# Fitting an antibody to a charged helical surface

How do you grip a protein surface dominated by charged side chains? Burying a charge costs hydration, which a polar partner can offset, yet lysine, arginine and glutamate also have carbon stems that a nonpolar group can cover. That choice runs through this mostly helical site on the exodeoxyribonuclease 7 small subunit from a Syntrophomonadaceae bacterium. All structures and binding outcomes here are computed, not measured.

Target: MSFEKDYNRLQEIVKKLEEGDLPLQTSLELFEEGIGLFRRCQEELSKAEGKISQLIKSVDQGWEPVPLDLTGGRERD

Starting antibody Fv: VH: EVQLQQSGAELVKPGASVKLSCTASGFTFDFFLFHWVKQRPEQGLEWIGRIFPIVGVERYDPKFQGKATITADTSSNSAYLQVSSLTSEDTAVYYCARYDLLDISMDYWGQGTSVTVSS VL: DIQMTQTTSSLSASLGDRVTISCRASQDISSWLNWYQQKPDGTVKLLIYYTSRLHSGVPSRFSGSGSGTDYSLTISNLEQEDVATYFCQQVYDSPYTFGGGTKLEIK

This is the structural model for those sequences.
Amino acid sequence: MSFEKDYNRLQEIVKKLEEGDLPLQTSLELFEEGIGLFRRCQEELSKAEGKISQLIKSVDQGWEPVPLDLTGGRERD
Amino acid sequence: EVQLQQSGAELVKPGASVKLSCTASGFTFDFFLFHWVKQRPEQGLEWIGRIFPIVGVERYDPKFQGKATITADTSSNSAYLQVSSLTSEDTAVYYCARYDLLDISMDYWGQGTSVTVSS
Amino acid sequence: DIQMTQTTSSLSASLGDRVTISCRASQDISSWLNWYQQKPDGTVKLLIYYTSRLHSGVPSRFSGSGSGTDYSLTISNLEQEDVATYFCQQVYDSPYTFGGGTKLEIK
């Protein structure tokens, strides 16, 4: 499920709730949908943060110069 | 295009159960509720209940509590209606319909599934 | 439960006529009323939602009105394809009940 689709749907729900004059039961159902979508968006952001952290860690552990010694091709961390 | 494809006609015996399916395509399944409606031969429409798949909550007309069970499977984009302890009163066409909370309507309907309960 | 009443169960009219189908709720439903068309082959389609809003693709000869407990569907310039049964439904409070239906025939 696309983060963009969920986020756009959440915005539509919020707009509908702000307009008011809804049946109580419908308002509760919209609120429940909104909470569900918010949680899915949070999950997708958490996954993205994890991937960014892995990429940053990978970059920090990238190749670094080895001073005049040819024993390894790789710089630590 | 929005489509709701329902399973085929059923001929079943009294006392058995039947499970009907409604498979959605052409829209995001998770953003909608799915309602079930019963129509006995030459009769009007009866609202059975509905399910909200993203929340996992169903609600029924009290007349159908214990008789009908509504479920959904988001991985297959399908809603289901099970009718138990079948009698001749359960002979009907059963419709599924998509329910849009933004417009507050059953905006697209399946073609209906005919269930005939006979001895 | 909110009862929905369509007093006229059957209605005959001529091509080109203007017909009005009535629907009454047992309590104020604040315009949360929809209209559906069921063709003779069993096909059901939404016509109007929230009393007067036309669903996408529905001909403009269909219109809805009302408030409180009293609502109506009007078909102007009746066509052969309008032979169907028309149901109102309240979506104000669960269970979301239907009226008994009004069958429209061409005489």
């Amino acid at each position: 499920m696309s983060f963009e689709k969920d986020y756009n749907r959440l915005q539509e729900i919020v707009k509908k709730l702000e307009e008011g004059d809804l049946p109580l039961q419908t308002s509760l159902e919209l609120f429940e949908e909104g909470i569900g979508l918010f949680r899915r968006c949070q999950e997708e952001l958490s996954k993205a943060e994890g991937k960014i952290s892995q990429l940053i860690k990978s970059v920090d552990q990238g190749w670094e110069p080895v001073p005049l010694d040819l024993t390894g091709g790789r710089e630590r961390d | 295009e929005v489509q709701l494809q329902q399973s085929g006609a059923e001929l079943v015996k009294p006392g058995a159960s039947v499970k009907l399916s409604c498979t959605a395509s052409g829209f995001t399944f998770d953003f909608f509720l799915f309602h079930w409606v019963k129509q006995r031969p030459e009769q009007g429409l009866e609202w059975i209940g509905r399910i909200f798949p993203i929340v996992g909550v169903e609600r029924y007309d009290p007349k159908f509590q214990g008789k009908a069970t509504i479920t959904a499977d988001t991985s297959s984009n399908s809603a289901y209606l099970q009718v138990s302890s079948l009698t001749s009163e359960d002979t009907a066409v059963y419709y599924c319909a998509r329910y849009d909370l933004l417009d507050i309507s059953m905006d697209y309907w399946g073609q209906g599934t005919s269930v005939t309960v006979s001895s | 439960d909110i009862q929905m009443t369509q007093t006229t169960s059957s209605l005959s009219a001529s091509l080109g006529d203007r017909v009005t189908i009535s629907c009454r709720a047992s309590q104020d439903i604040s315009s949360w009323l929809n209209w559906y068309q069921q063709k003779p082959d069993g096909t059901v389609k939404l016509l109007i939602y929230y009393t007067s809003r036309l669903h996408s693709g529905v001909p403009s000869r269909f219109s809805g009105s009302g408030s409180g407990t009293d609502y109506s569907l009007t078909i102007s310039n009746l066509e052969q394809e309008d032979v169907a049964t028309y149901f109102c439904q309240q979506v104000y409070d669960s269970p979301y009940t239907f009226g008994g239906g009004t069958k429209l025939e061409i005489k």

Antibody residues are labelled HC (heavy chain) or LC (light chain), and unlabelled residues belong to the target. Numbering is sequential along each chain. Each design is compared with the parent, meaning the best design so far.

## HC CDR3 and the flanking CDR1 loops

HC L102S is predicted to weaken binding. The leucine lies across target R9, E12 and K16. Serine keeps the backbone hydrogen bond to K16 and adds a bond to R9, but gives up the packing, suggesting that covering these stems is worth more than the new bond. The starting design remains the parent.

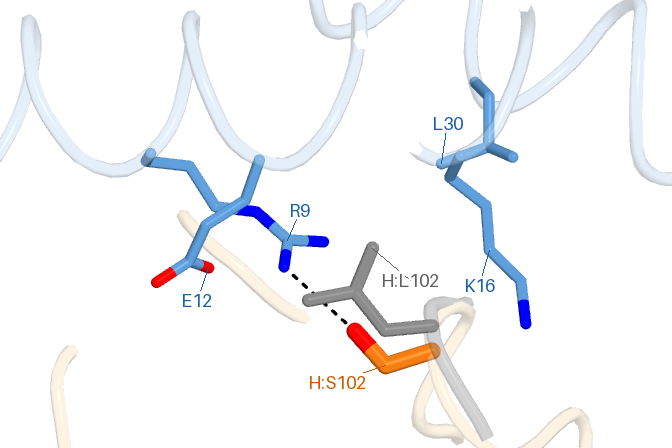
HC L102S beside target R9, E12 and K16, with the old side chain gray, the new one orange and target residues blue. Dashes in these pictures mark polar contacts in a single prediction; some don't hold up in repeat predictions, and the text doesn't count them.

HC F31H + LC W32Y outperforms the parent in silico. The histidine preserves phenylalanine's contacts with K5 and R9, trading L37 for a hydrogen bond to D6. The tyrosine leaves L22, stays against P23 and bonds to the D21 backbone. Both rings thus combine packing with a polar contact, though either could account for the gain. Both mutations carry forward.

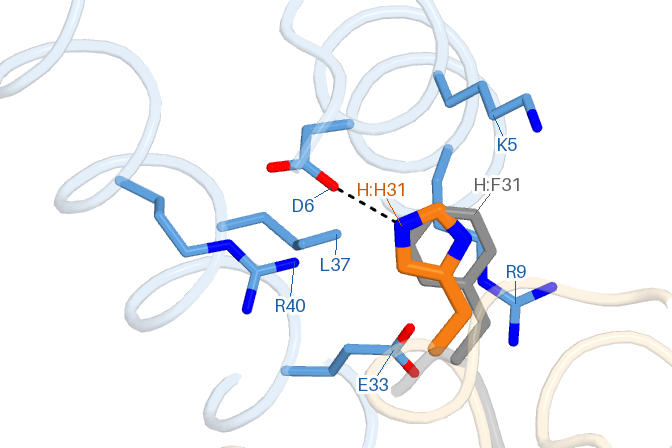
HC F31H with target K5, D6, R9 and L37.

With HC R59V + HC L101F, computed binding goes down sharply. In the parent, HC R59 hydrogen-bonds to Q25, and HC L101 rests against E29 and L30. Valine cannot make that bond, and phenylalanine may be too bulky, but the modelled complex is too uncertain to show what happens.

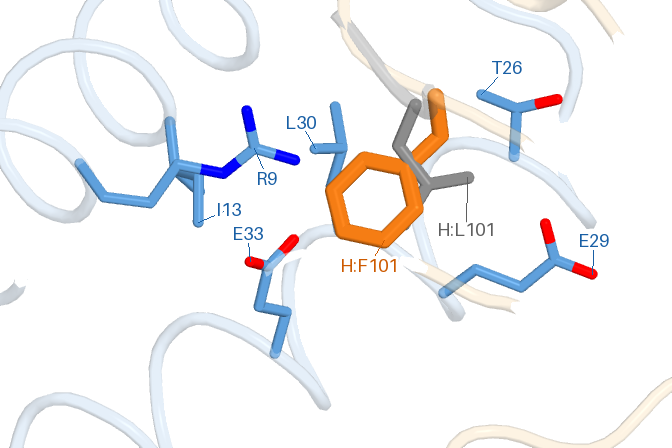
HC L101F among target E29, L30 and E33.

## HC CDR2 and CDR3 along the acidic helix

HC F52M is predicted to bind better and becomes the parent. Phenylalanine touches E29 and E33; methionine reaches E32 as well, perhaps because a flexible chain fits between glutamate stems more easily. Nearby, HC I54 gains R40 and HC L101 gains E33, while HC V55 loses E32.

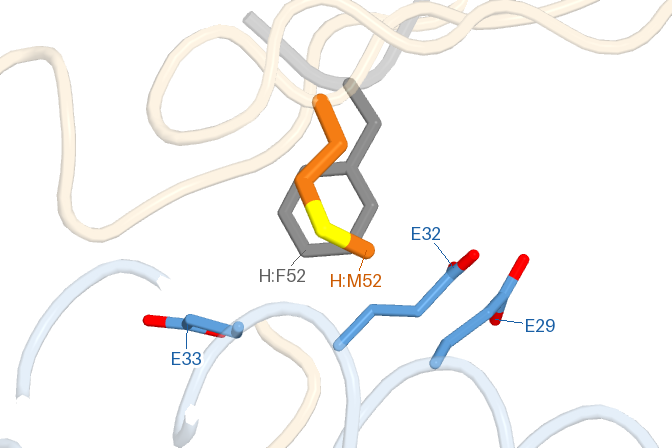
HC F52M against target E29, E32 and E33.

HC L101F + LC Y92A underperforms badly in silico. The original residues contact E29, L30 and E33 (HC L101) and P23 (LC Y92), and the variant cannot be placed reliably. Phenylalanine's presence in both unplaceable designs suggests crowding at HC 101, although it is never tested alone.

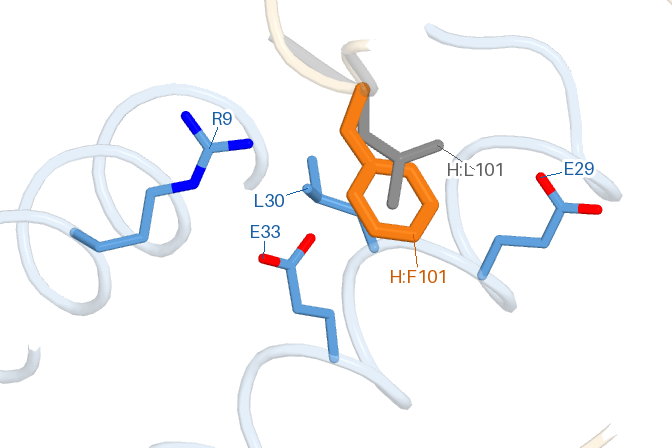
HC L101F near target R9, E29, L30 and E33.

HC L102N is far inferior by the score. Asparagine retains only the backbone bond to K16, losing leucine's contacts with R9, E12, I13 and K16. As with serine, a polar side chain appears to be a poor substitute for hydrocarbon here.

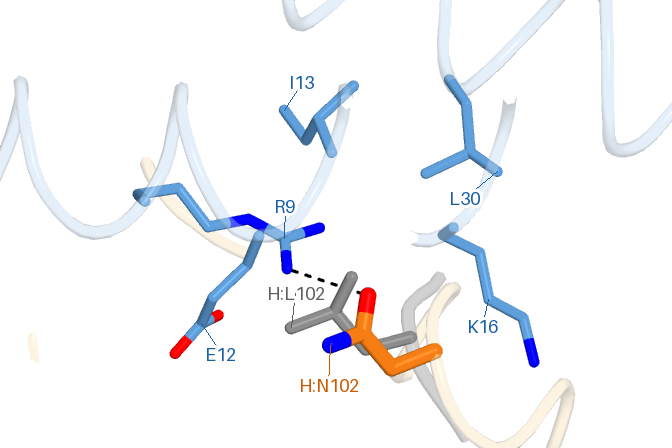
HC L102N facing target R9, E12, I13 and K16.

HC H31Y + HC L101T leaves computed binding about level. Tyrosine keeps histidine's interactions, reaches L37 and adds bonds to the K5 and D6 backbone. Threonine stays against L30 but exchanges packing with E29 and E33 for hydrogen bonds to R9 and E33. The added bonds bring no net benefit, possibly because they barely repay the loss of hydration, and the parent stands.

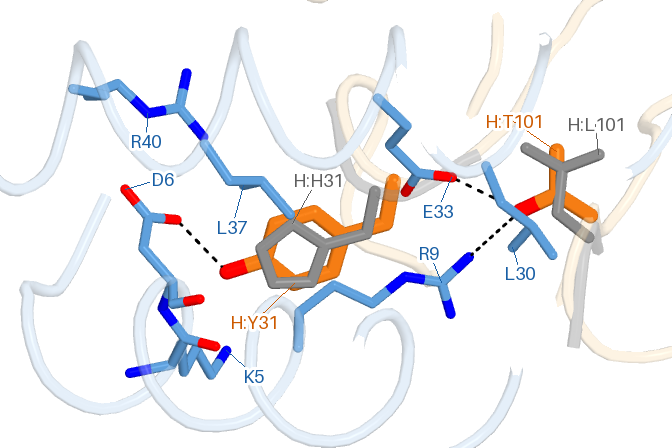
HC H31Y + HC L101T with target K5, D6, R9, L30 and E33.

## The light chain and the surrounding HC loops

LC Y32Q + LC V91I is predicted to weaken binding greatly. Glutamine still touches P23 but loses the bond to the D21 backbone, and isoleucine loses valine's faint contact with P23 and T26. The missing tyrosine is a plausible cause, though the larger residue at LC 91 could also disturb the loops.

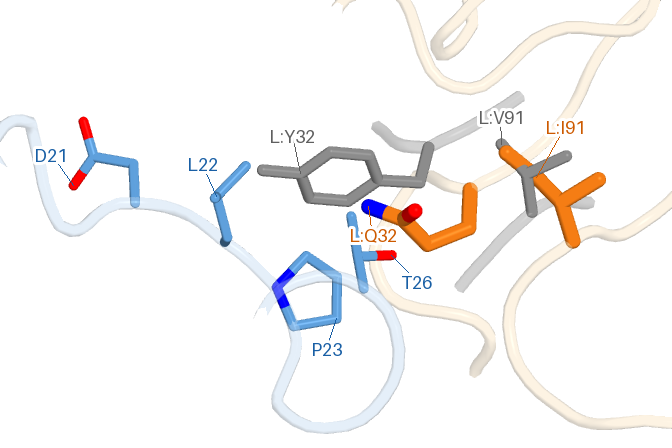
LC Y32Q + LC V91I beside target D21, P23 and T26.

HC R50K + HC I54L is predicted to bind about as well as the parent, which stays. Lysine maintains the salt bridge to E29 without arginine's packing. Leucine covers E33, G36 and L37 but misses R40. Preserving the charge and the aliphatic character seems sufficient.

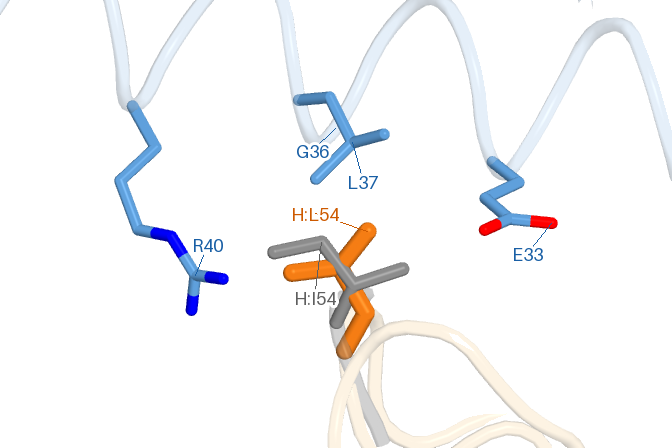
HC I54L over target E33, G36, L37 and R40.

Computed binding goes down with HC H31V + HC R59F. Valine keeps the packing and backbone bond with R9 but loses K5 and the hydrogen bond to D6. Phenylalanine drops arginine's marginal contact with Q25. More is visibly lost at HC 31, so I suspect that mutation, without being able to separate the two.

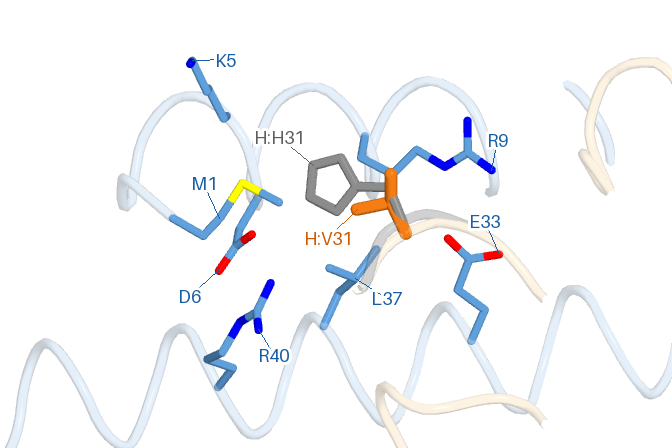
HC H31V near target K5, D6 and R9.

HC H31Y + LC Y96F is on a par with the parent by the score and is not kept. The HC tyrosine again adds L37 and backbone bonds to K5 and D6, while removing the LC hydroxyl eliminates a bond to E29. The effects may cancel, or both may be small.

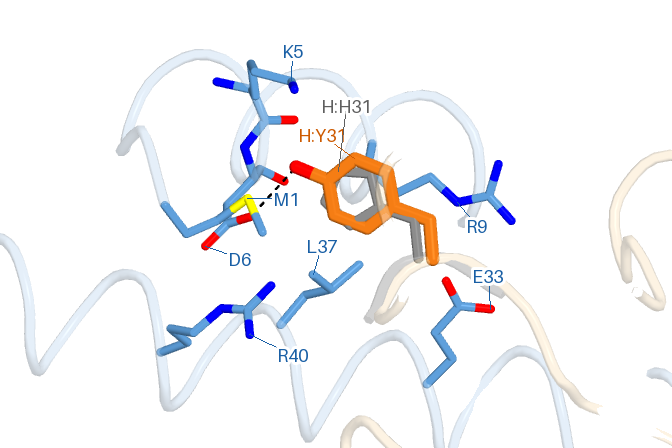
HC H31Y alongside target K5, D6, R9 and L37.

## HC CDR3 and its neighbours

HC D100N + HC L101T is predicted to bind much worse. Asparagine reduces the salt bridge with R9 to a neutral hydrogen bond, while threonine again bonds to R9 and E33 and touches L30. Since that threonine was tolerated alongside HC H31Y, the lost negative charge is the likelier cause.

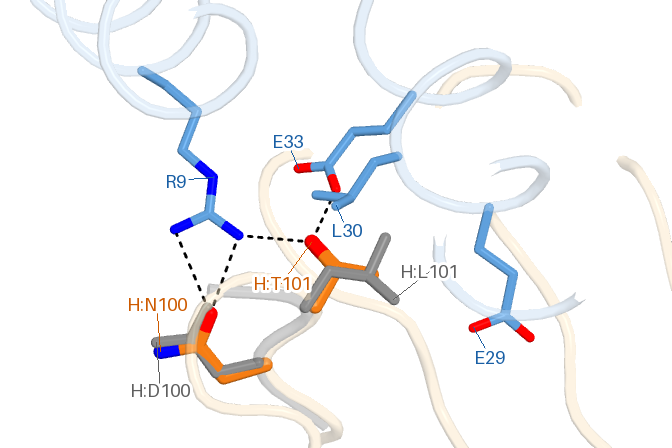
HC D100N + HC L101T with target R9, L30 and E33.

For HC M52I + LC Y96L, computed binding hardly moves, so the parent stays. Isoleucine holds E29 and E32 but not E33, and HC V55 regains E32. Leucine cannot make the LC tyrosine's bond to E29, which again looks dispensable, perhaps because HC R50 already pairs with that carboxylate.

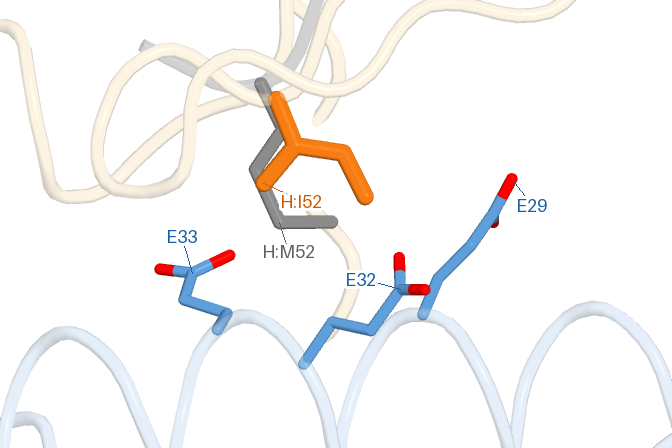
HC M52I beside target E29, E32 and E33.

HC I104Q + LC Y96F falls far below the parent by the score. The mutations remove an isoleucine that sits against T26 and the hydroxyl that bonds to E29, and no dependable binding geometry emerges. Earlier designs tolerated losing that hydroxyl, which points tentatively to the polar replacement at HC 104.

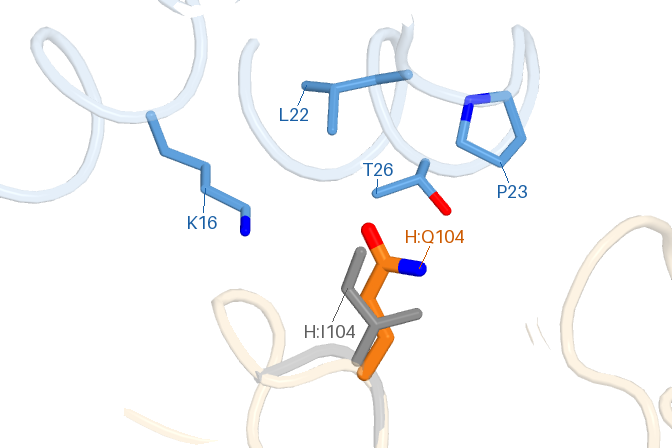
HC I104Q, laid onto the parent's pose, near target K16, P23 and T26.

HC I54S + HC I104W produces a large drop in computed binding. Serine only grazes E33, where isoleucine spanned E33, G36, L37 and R40. Tryptophan contacts K16 instead of T26, and LC Y32 loses its bond to D21. Lost nonpolar coverage, excess bulk or both could be responsible.

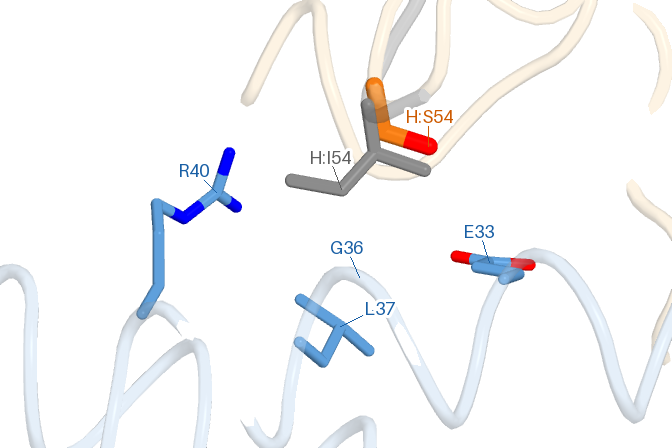
HC I54S opposite target E33, G36, L37 and R40.

## The edges of the site

HC D30W + HC L33N performs much like the parent in silico and is set aside. Tryptophan gives up the salt bridge to R40 but still lies against it and hydrogen-bonds to D6. Asparagine only brushes E29, whereas leucine also brushed E33. HC M52 loses E32 and E33, and HC L101 loses E33, so looser packing may offset any benefit.

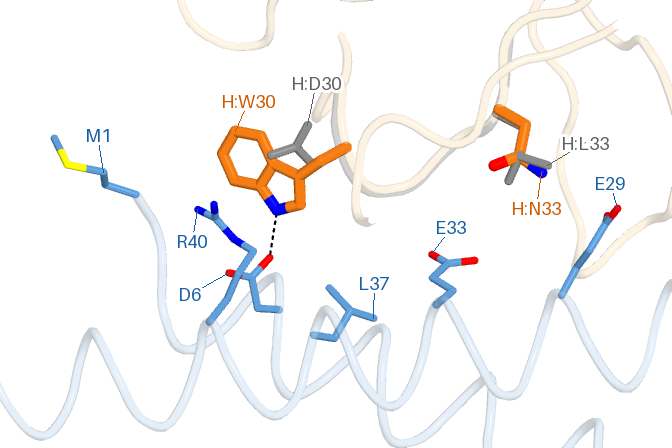
HC D30W + HC L33N with target D6, E29, E33 and R40.

HC D30W + HC M52I is predicted to strengthen binding, and both mutations carry forward. Tryptophan again spans D6 and R40, and isoleucine keeps E29 and E32 while releasing E33. New packing appears between HC L33 and E29, HC R59 and Q25, and HC I104 and K16. Each mutation previously appeared in a level design with another partner, so the gain may depend on a snugger fit when they are combined.

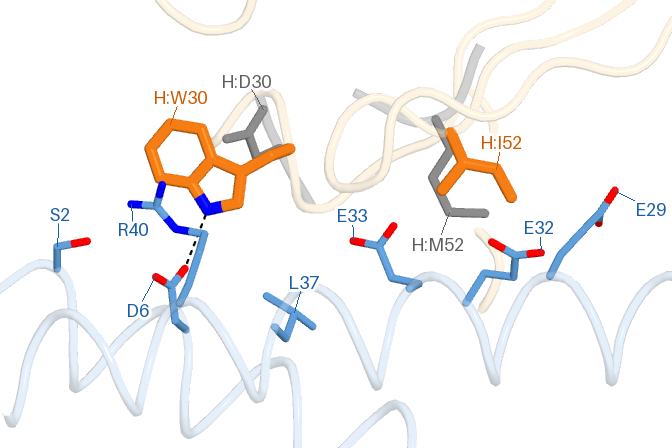
HC D30W + HC M52I with target D6, E29, E32 and R40.

LC Y92M makes little difference to computed binding and is not adopted. Methionine covers P23 as tyrosine does, suggesting that this contact does not require a ring.

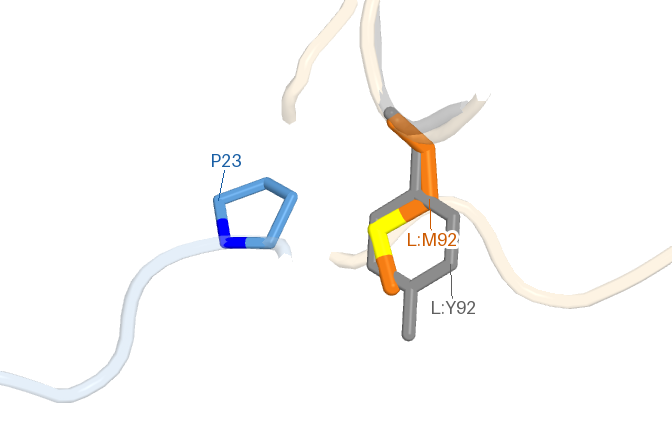
LC Y92M next to target P23.

## What this target wants

The best design is HC D30W + HC F31H + HC F52I + LC W32Y relative to the start. It is predicted to bind far better than the starting antibody, with a confidently modelled interface.

Final sequence: VH: EVQLQQSGAELVKPGASVKLSCTASGFTFWHFLFHWVKQRPEQGLEWIGRIIPIVGVERYDPKFQGKATITADTSSNSAYLQVSSLTSEDTAVYYCARYDLLDISMDYWGQGTSVTVSS VL: DIQMTQTTSSLSASLGDRVTISCRASQDISSYLNWYQQKPDGTVKLLIYYTSRLHSGVPSRFSGSGSGTDYSLTISNLEQEDVATYFCQQVYDSPYTFGGGTKLEIK

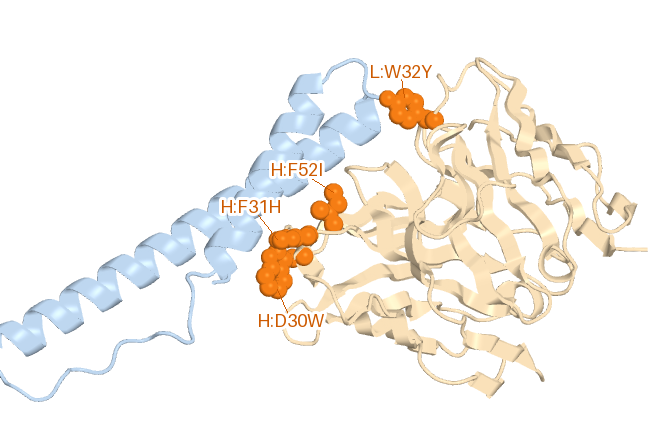
The final complex, with the target pale blue, the antibody pale orange and side chains that differ from the start as orange spheres.

The predictions favor aliphatic coverage of this charged surface: leucine at HC 102 across R9, E12, I13 and K16, isoleucine or methionine at HC 52 along the glutamates, isoleucine or leucine at HC 54 over G36 and L37, and isoleucine at HC 104 against T26. HC 101 suits leucine and can tolerate threonine.

They also favor opposite charges at HC D100, facing R9, and at HC 50 (arginine or lysine), facing E29. Around these sit rings that both pack and hydrogen-bond: HC W30 and histidine or tyrosine at HC 31 toward D6, and LC Y32 toward D21 and P23. LC 92 and LC 96 look more permissive.

The clearest thing to avoid is a small polar residue at HC 102. Paired mutations also argue, less directly, against neutralizing HC D100, placing phenylalanine at HC 101, shrinking HC 54, putting glutamine or tryptophan at HC 104, and removing the rings at HC 31 or LC 32.